User: The target is the B12-binding N-terminal domain of monomethylamine corrinoid protein 1 from Methanosarcina mazei, and the binder is an antibody Fv.

Target: MANQEIFDKLTNAIVTQDIAGCAKLTQEALDAGISPLDIITKGLSPGMKIIGDKFEAAEIFLPQIMMSGKAMSSAMEILTPELEKTKVEGE

Starting Fv: VH: QVQLVQSGAEVKKPGASVKVSCKAFGYFFEFFFMHWVRQAPGQGLEWVGWIYIFFGVTNYAQKFQGRVTMTRDTSISTAYMELSRLRSDDTAVYYCARLPQPGQKNSIWGQGTMVTVSS VL: DIQMTQSPSSVSASVGDRVTIACRASESISNELNWYQQRPGKAPQLLIYAGSKLQSGVPSRFSGSGSGTDFTLTINSLQPEDFATYYCQQSYELPITFGGGTKLEIK

Predicted starting complex, target first:
Amino acid sequence: MANQEIFDKLTNAIVTQDIAGCAKLTQEALDAGISPLDIITKGLSPGMKIIGDKFEAAEIFLPQIMMSGKAMSSAMEILTPELEKTKVEGE
Amino acid sequence: QVQLVQSGAEVKKPGASVKVSCKAFGYFFEFFFMHWVRQAPGQGLEWVGWIYIFFGVTNYAQKFQGRVTMTRDTSISTAYMELSRLRSDDTAVYYCARLPQPGQKNSIWGQGTMVTVSS
Amino acid sequence: DIQMTQSPSSVSASVGDRVTIACRASESISNELNWYQQRPGKAPQLLIYAGSKLQSGVPSRFSGSGSGTDFTLTINSLQPEDFATYYCQQSYELPITFGGGTKLEIK
């Protein structure tokens, strides 16, 4: 339940194109012990789906796609090293 | 280790098309932009365009509009750039790259693909 | 489109010299300017991002400064491996544009 609040904030940061907020929330989620995979699948990717649906519906355009993509990329730069650690250790 | 590995050199005649591939390793391919940059022999760097892998959304430099197509296959972590109606001044090394963005510091370049267009 | 004007187009220098390369944008790009080094036959490598931030693994003899329209790459105490071509690149708006390059040659 507390994790759902963090996931909702991550989703909203993607949808509102908050690049710095998305990176900050991603680090906060890691610090709270949430797995990198859960951060992606439950927080970030749902935001990207919302953006994709809005683009298909012509509610947003290229600038918004770019900014949400940058927000996602910023989060993934933080998460990629953590996923590599988990993959190595998990084997 | 993060890297981008491109397809091999191509020799083409004017009017043909070329499709260059770029396979990504060591990172989550679908969540990043992929840029294509070319460099004619002895010349500088010229941006061709980008694709945001997750959505497949593209933006091309004006001089390539109508001749370039950028695509991807996320199942094999591979981006593609196809350039049609080739002319001799398309002779260049074509790079795929992740370029830095606001708040992001990483830059990864493929090794380049030489495309030679000669009659 | 934002045009990036790089100067000089080439410079001859000796090991140990201090070299300064200029890059001017046709309109303000804030601090969204990157510097790359390209050795012959190799892909470009990032040196400086966000105008002045040193990429991890890049020697401290490299520094970037400037904001707005005027940017500078400085190389203190040139080493043999620094003889290469240098490019600036703006990421402020599409299309992405590069400077024309500066070839740094051994005197």
């Amino acid at each position: 339940m507390a994790n759902q609040e963090i996931f909702d904030k991550l989703t909203n940061a993607i949808v509102t194109q908050d690049i710095a907020g998305c990176a900050k929330l991603t680090q906060e989620a890691l610090d709270a012990g949430i797995s990198p995979l859960d951060i992606i699948t439950k927080g970030l990717s749902p935001g990207m789906k919302i953006i994709g649906d809005k683009f298909e519906a012509a509610e947003i355009f290229l600038p918004q796609i770019m900014m949400s993509g940058k927000a996602m990329s910023s989060a993934m730069e933080i998460l990629t090293p953590e996923l590599e650690k988990t993959k190595v250790e998990g084997e | 280790q993060v890297q981008l590995v491109q397809s091999g050199a191509e020799v083409k005649k004017p009017g043909a098309s070329v499709k260059v591939s770029c396979k990504a390793f060591g990172y989550f391919f679908e969540f990043f932009f992929m840029h294509w940059v070319r460099q004619a022999p002895g010349q500088g760097l010229e941006w061709v365009g980008w694709i945001y892998i997750f959505f497949g959304v593209t933006n091309y430099a004006q001089k390539f509009q109508g001749r370039v197509t950028m695509t991807r296959d996320t199942s094999i972590s591979t981006a593609y750039m196809e350039l049609s109606r080739l002319r001799s001044d398309d002779t260049a090394v074509y790079y795929c790259a992740r370029l830095p963005q606001p708040g992001q510091k990483n830059s990864i370049w493929g090794q380049g693909t030489m495309v030679t267009v000669s009659s | 489109d934002i045009q990036m004007t790089q100067s000089p187009s080439s410079v001859s220098a000796s090991v140990g010299d201090r070299v300064t390369i200029a890059c001017r944008a046709s309109e303000s790009i804030s601090n969204e300017l990157n510097w790359y080094q390209q050795r012959p036959g190799k892909a470009p490598q990032l040196l400086i991002y966000a105008g002045s931030k040193l990429q991890s693994g890049v020697p401290s003899r490299f520094s970037g400064s400037g904001s707005g329209t005027d940017f500078t790459l400085t190389i203190n105490s040139l080493q043999p491996e620094d003889f290469a071509t240098y490019y600036c690149q703006q990421s402020y708006e599409l299309p992405i544009t590069f400077g024309g390059g500066t070839k740094l040659e051994i005197k």

What is the site like?

Expert: It is a helical surface mixing nonpolar residues, such as Met48, Ile65, Met66 and Met76, with polar ones, such as Lys70, Ser73 and Glu77. Numbering runs sequentially along each chain, without an antibody scheme. The structures and the effect of every swap are computed predictions, not measurements.

User: Each step builds on the best design so far, the baseline. Could VH F54Y boost binding?

Expert: Yes, it is predicted to, and it becomes the baseline. The starting Fv cannot be placed reliably on the target, whereas this variant rests Tyr54, in CDR-H2, against target Met48. Tyrosine keeps the ring and adds a hydroxyl, which may suit a partly exposed position.

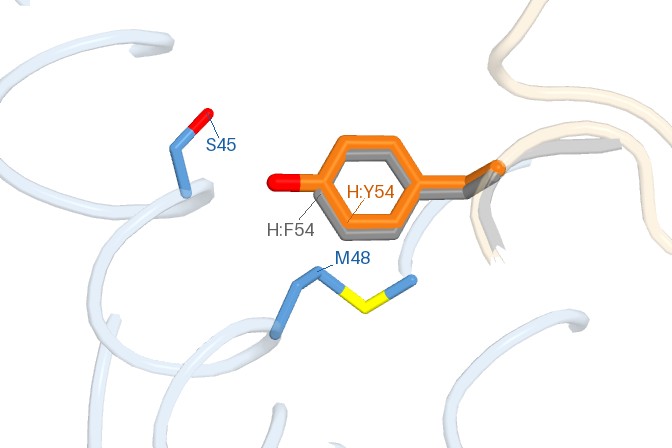
VH F54Y beside target Ser45 and Met48, with the old side chain gray, the new one orange and target residues blue. Throughout, dashed lines are the polar contacts of just the one model drawn; a bond that most other predictions lack is treated as absent in the text.

User: What is the expected outcome of VH I53P?

Expert: Binding is predicted to be much improved, and the swap is kept. Neither residue at this CDR-H2 position touches the target consistently. However, neighbouring VH Tyr52 gains a hydrogen bond to the backbone of target Gly69, while VH Phe33 loses contact with that glycine. Proline restricts the backbone, so it may help by shaping the loop.

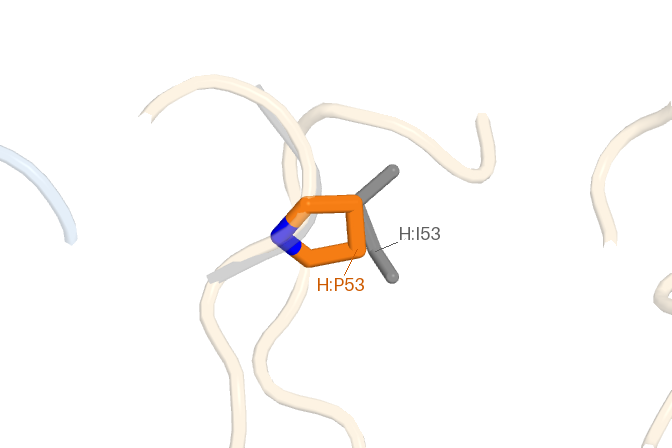
VH I53P, with no target residue near enough to draw.

User: Would VH Y54L bind less well than the baseline?

Expert: Yes, far less well, by prediction. Tyr54 lay against target Met48, but with leucine no dependable binding arrangement emerges. Hydrophobicity alone seems a poor substitute for a flat ring.

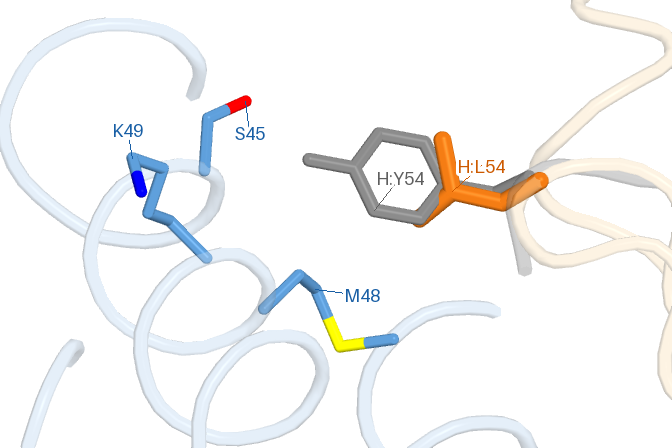
VH Y54L with target Ser45, Met48 and Lys49.

User: Is VH Y54A affinity-enhancing, affinity-reducing or neutral?

Expert: It is predicted to be strongly affinity-reducing. Alanine removes the ring that met target Met48, and the Fv's placement again becomes uncertain. Since phenylalanine also did worse than tyrosine, both ring and hydroxyl probably matter. Tyr54 stays.

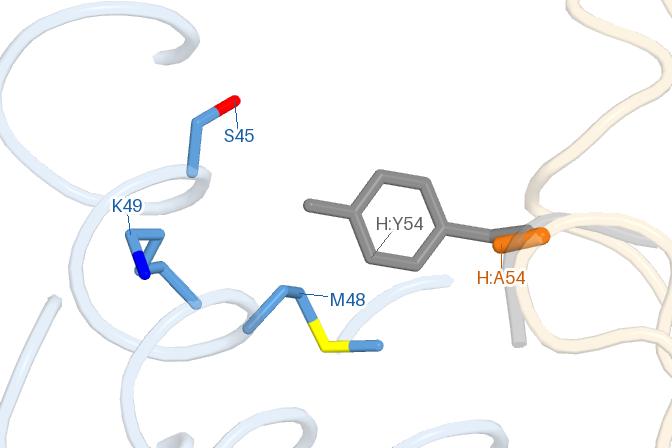
VH Y54A with target Ser45, Met48 and Lys49.

User: Is VH F55L likely to harm binding?

Expert: Yes, it is expected to be very harmful. Phe55 in CDR-H2 covers target Met48, Ile51, Gly52 and Ile65, while leucine reaches only Met48 and Ile65. VH Trp50 also loses target Leu62 and Met66, and the VH Tyr52 hydrogen bond disappears, although VH Phe33 regains target Gly69. The broad ring may seat the whole loop, and it is retained.

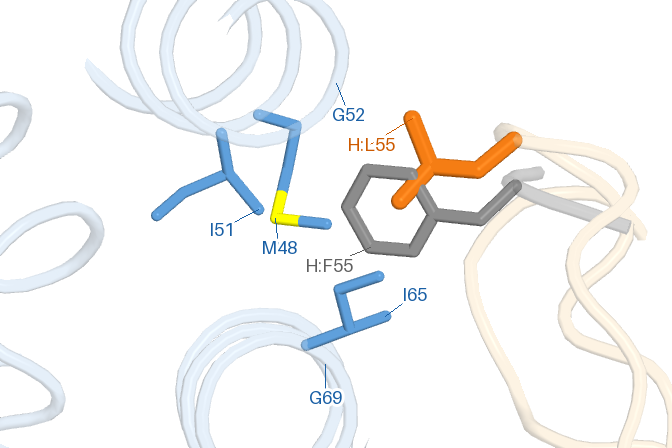
VH F55L with target Met48, Ile51, Gly52, Ile65 and Gly69.

User: How does VH Y52V affect the favourability of binding?

Expert: It drops sharply in the prediction, so Tyr52 remains. The tyrosine lies against target Met48 and Gly69 and hydrogen-bonds to the Gly69 backbone. Valine has neither the reach nor the hydroxyl, which may be why this variant has no reliable placement.

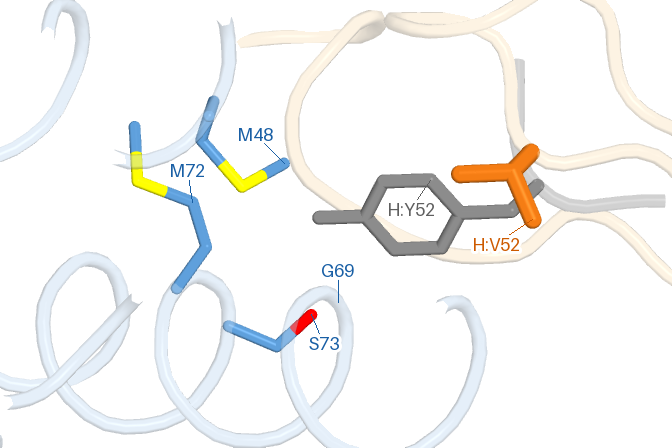
VH Y52V with target Met48, Gly69, Met72 and Ser73.

User: Could VH F33Y strengthen binding?

Expert: No, it is predicted to weaken it, and the baseline stands. Phe33 in CDR-H1 presses against target Met66 and Lys70. Tyrosine trades that packing for a hydrogen bond to the Met66 backbone, apparently too little compensation.

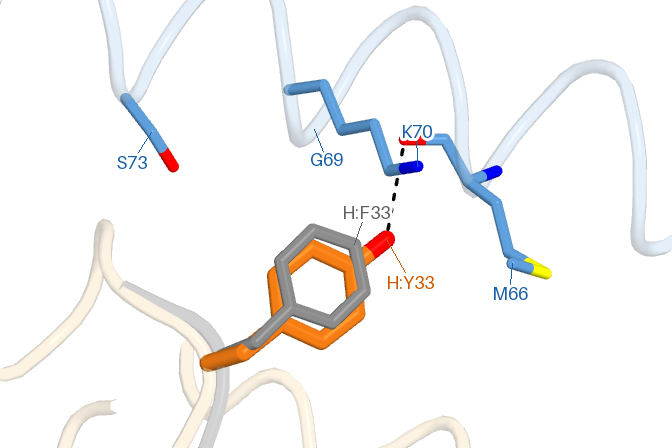
VH F33Y with target Met66, Gly69, Lys70 and Ser73.

User: What should I expect from VH F32L + Q104Y?

Expert: Binding is predicted to be much impaired, so neither is kept. In CDR-H1, Phe32 sat against target Ser73 and Met76, while leucine only grazes Ser73. In CDR-H3, Gln104 met target Ser73 and Glu77, while tyrosine just brushes Glu77. The VH Tyr52 bond to target Gly69 is also lost. The interface looks looser, but neither swap can be blamed alone.

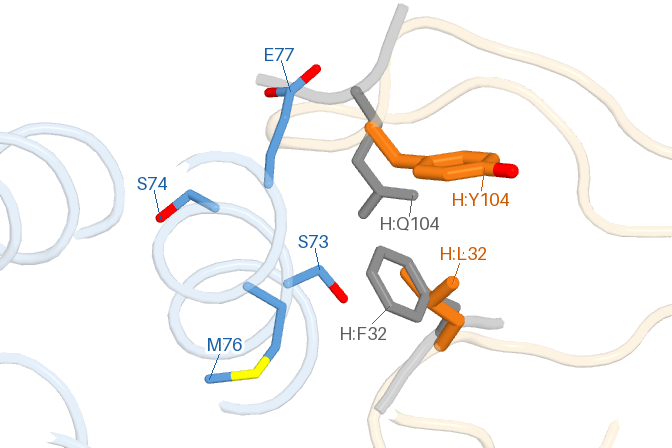
VH F32L + Q104Y with target Ser73, Ser74, Met76 and Glu77.

User: Would VH F28I bind less well than the baseline?

Expert: No, it is predicted to bind better, and it carries forward. Phe28 in CDR-H1 touched target Met76, Thr80 and Leu83, whereas isoleucine keeps only Met76. A smaller nonpolar side chain may fit more easily, but the contacts alone do not explain the gain.

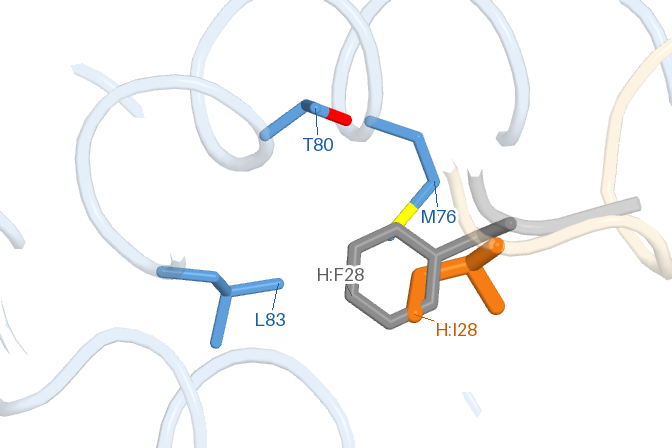
VH F28I with target Met76, Thr80 and Leu83.

User: How would you categorise VH N106T + VL L94D for affinity?

Expert: The pair is predicted to be affinity-enhancing, and both join the baseline. Thr106 in CDR-H3 preserves asparagine's hydrogen bond to target Glu77. In CDR-L3, Leu94 leaned on target Met66, which aspartate scarcely reaches. Meanwhile VH Gln101 gains a hydrogen bond to target Ser73. That bond may explain the benefit, though the credit cannot be divided between the swaps.

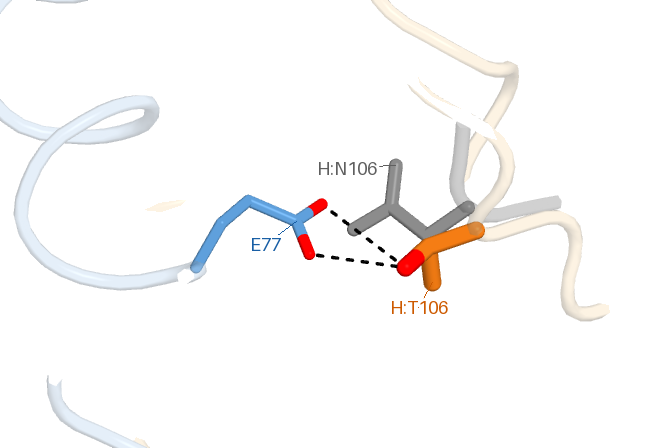
VH N106T with target Glu77.

User: Is VH Y52R + F55V likely to be harmful?

Expert: Yes, it is expected to harm binding severely, and the pair is dropped. The two rings covered target Met48, Ile51, Gly52, Ile65 and Gly69, and without them no convincing complex is modelled. A charged arginine and a short valine probably suit this nonpolar patch poorly, consistent with the earlier single swaps at both positions.

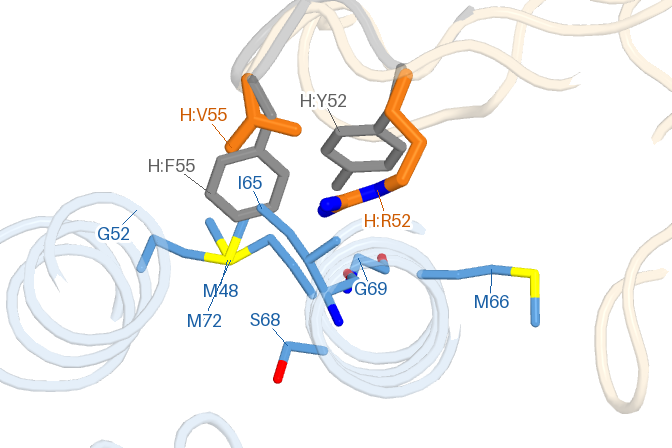
VH Y52R + F55V laid onto the earlier design's pose, with target residues including Met48, Gly52, Ile65 and Gly69.

User: What does VH F32D do to the favourability of binding?

Expert: It is predicted to stay about level, so the baseline keeps Phe32. The ring's packing against target Ser73, Met76 and Glu77 gives way to a hydrogen bond from aspartate to Ser73. VH Tyr52 also bonds to that serine, and VH Gln101 settles against it. In exchange, Gln101 loses its contacts with target Lys70, and VH Arg98 loses its salt bridge to target Glu77. Gains and losses may roughly cancel.

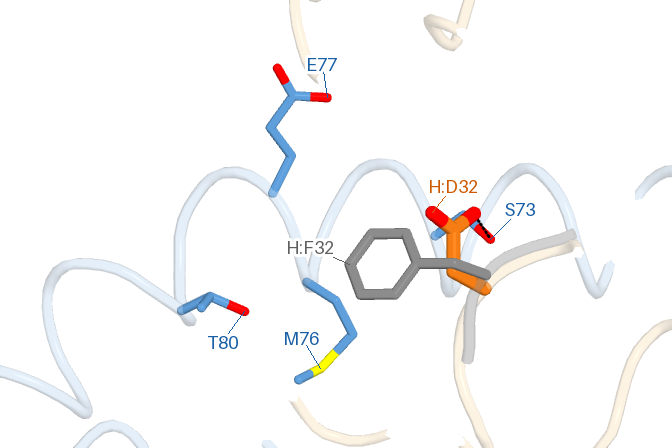
VH F32D with target Ser73, Met76, Glu77 and Thr80.

User: Could VH F33W boost binding?

Expert: No, it is predicted to weaken binding greatly, so Phe33 stays. Tryptophan meets the same target residues, Met66, Gly69 and Lys70, but its bulk may displace its neighbours. VH Phe31 loses target Met48, VH Tyr52 loses its backbone bond, and target Leu62 contacts VH Val57 in place of VH Trp50.

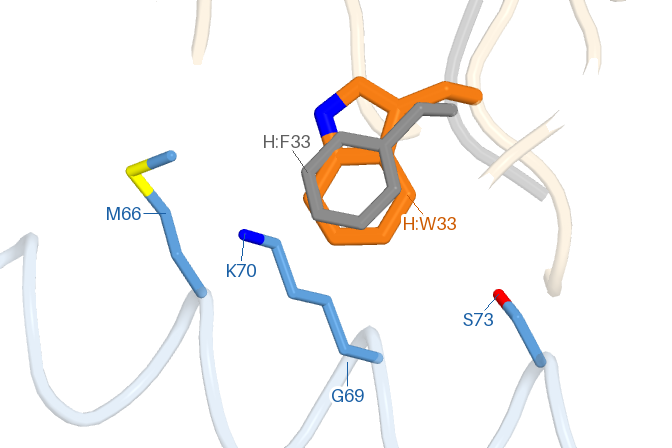
VH F33W with target Met66, Gly69, Lys70 and Ser73.

User: How is VH G26Y + V57W expected to compare with the baseline?

Expert: Predicted binding is much impaired, and neither swap carries forward. Position 26 in CDR-H1 only skims target Glu84 with either residue. In CDR-H2, Trp57 keeps valine's contacts with target Phe55 and Ile65 and adds Ile51. However, VH Phe55 loses Ile51, VH Phe31 loses target Met48, and the VH Tyr52 backbone bond breaks. Crowding by tryptophan is plausible, but the pair does not isolate it.

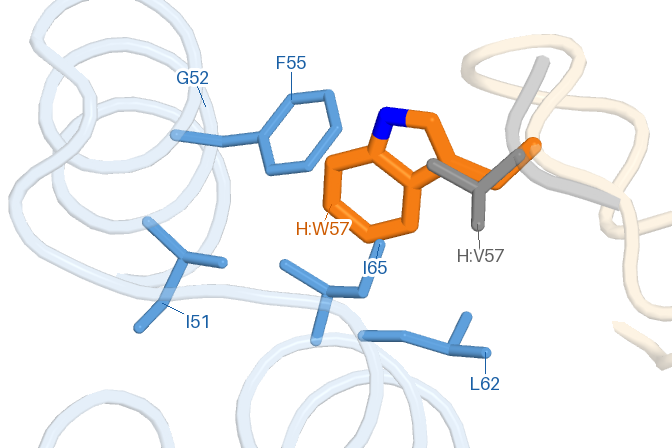
VH V57W with target Ile51, Gly52, Phe55, Leu62 and Ile65.

User: Would VH F31Y bind less well?

Expert: No, it is predicted to bind about as well, and Phe31 stays. Either ring at this CDR-H1 position nestles against target Met48, Met72 and Met76, while the backbone bonds to target Ser73. Tyrosine adds a hydrogen bond to target Ser45, perhaps worth no more than the bonds to water it replaces.

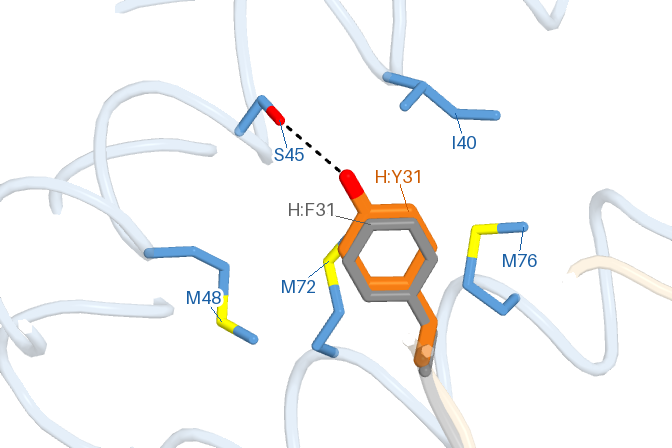
VH F31Y with target Ile40, Ser45, Met48, Met72 and Met76.

User: Which design is best overall?

Expert: The one carrying VH F28I + I53P + F54Y + N106T and VL L94D. It is predicted to bind far better than the start, with a confidently modelled interface.

Its sequence: VH: QVQLVQSGAEVKKPGASVKVSCKAFGYIFEFFFMHWVRQAPGQGLEWVGWIYPYFGVTNYAQKFQGRVTMTRDTSISTAYMELSRLRSDDTAVYYCARLPQPGQKTSIWGQGTMVTVSS VL: DIQMTQSPSSVSASVGDRVTIACRASESISNELNWYQQRPGKAPQLLIYAGSKLQSGVPSRFSGSGSGTDFTLTINSLQPEDFATYYCQQSYEDPITFGGGTKLEIK

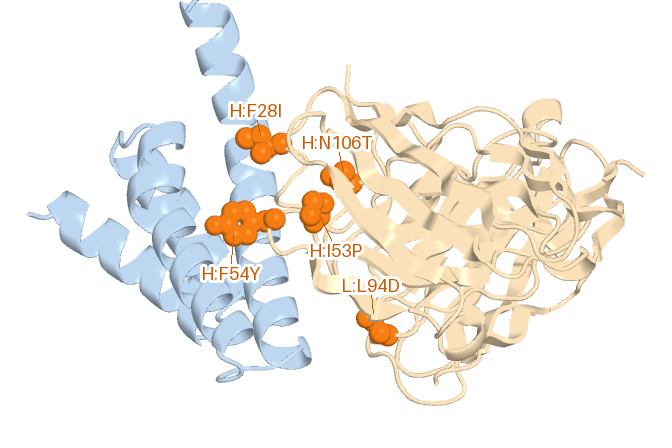
The whole final complex, with the target pale blue, the binder pale orange and side chains that differ from the start as orange spheres.

User: What does this target want from a binder?

Expert: The predictions favour VH aromatics spread over its methionine-rich helices. In CDR-H2, that means Tyr52 bonding to the target Gly69 backbone, Tyr54 on target Met48 and Phe55 over the adjacent nonpolar patch, with Trp50 alongside and Pro53 probably shaping the loop. In CDR-H1, they favour isoleucine at 28 and phenylalanine at 33, while 31 accepts phenylalanine or tyrosine and 32 phenylalanine or aspartate. CDR-H3 supplies polar partners: Arg98 and Thr106 for target Glu77, and Gln101 for target Lys70 and Ser73. VH Thr106 and VL Asp94 are supported only as a pair.

The predictions argue against replacing the rings at VH 52, 54 and 55 with aliphatic side chains, enlarging VH Phe33, or adding contacts at the expense of the Tyr52 bond and the packing around it.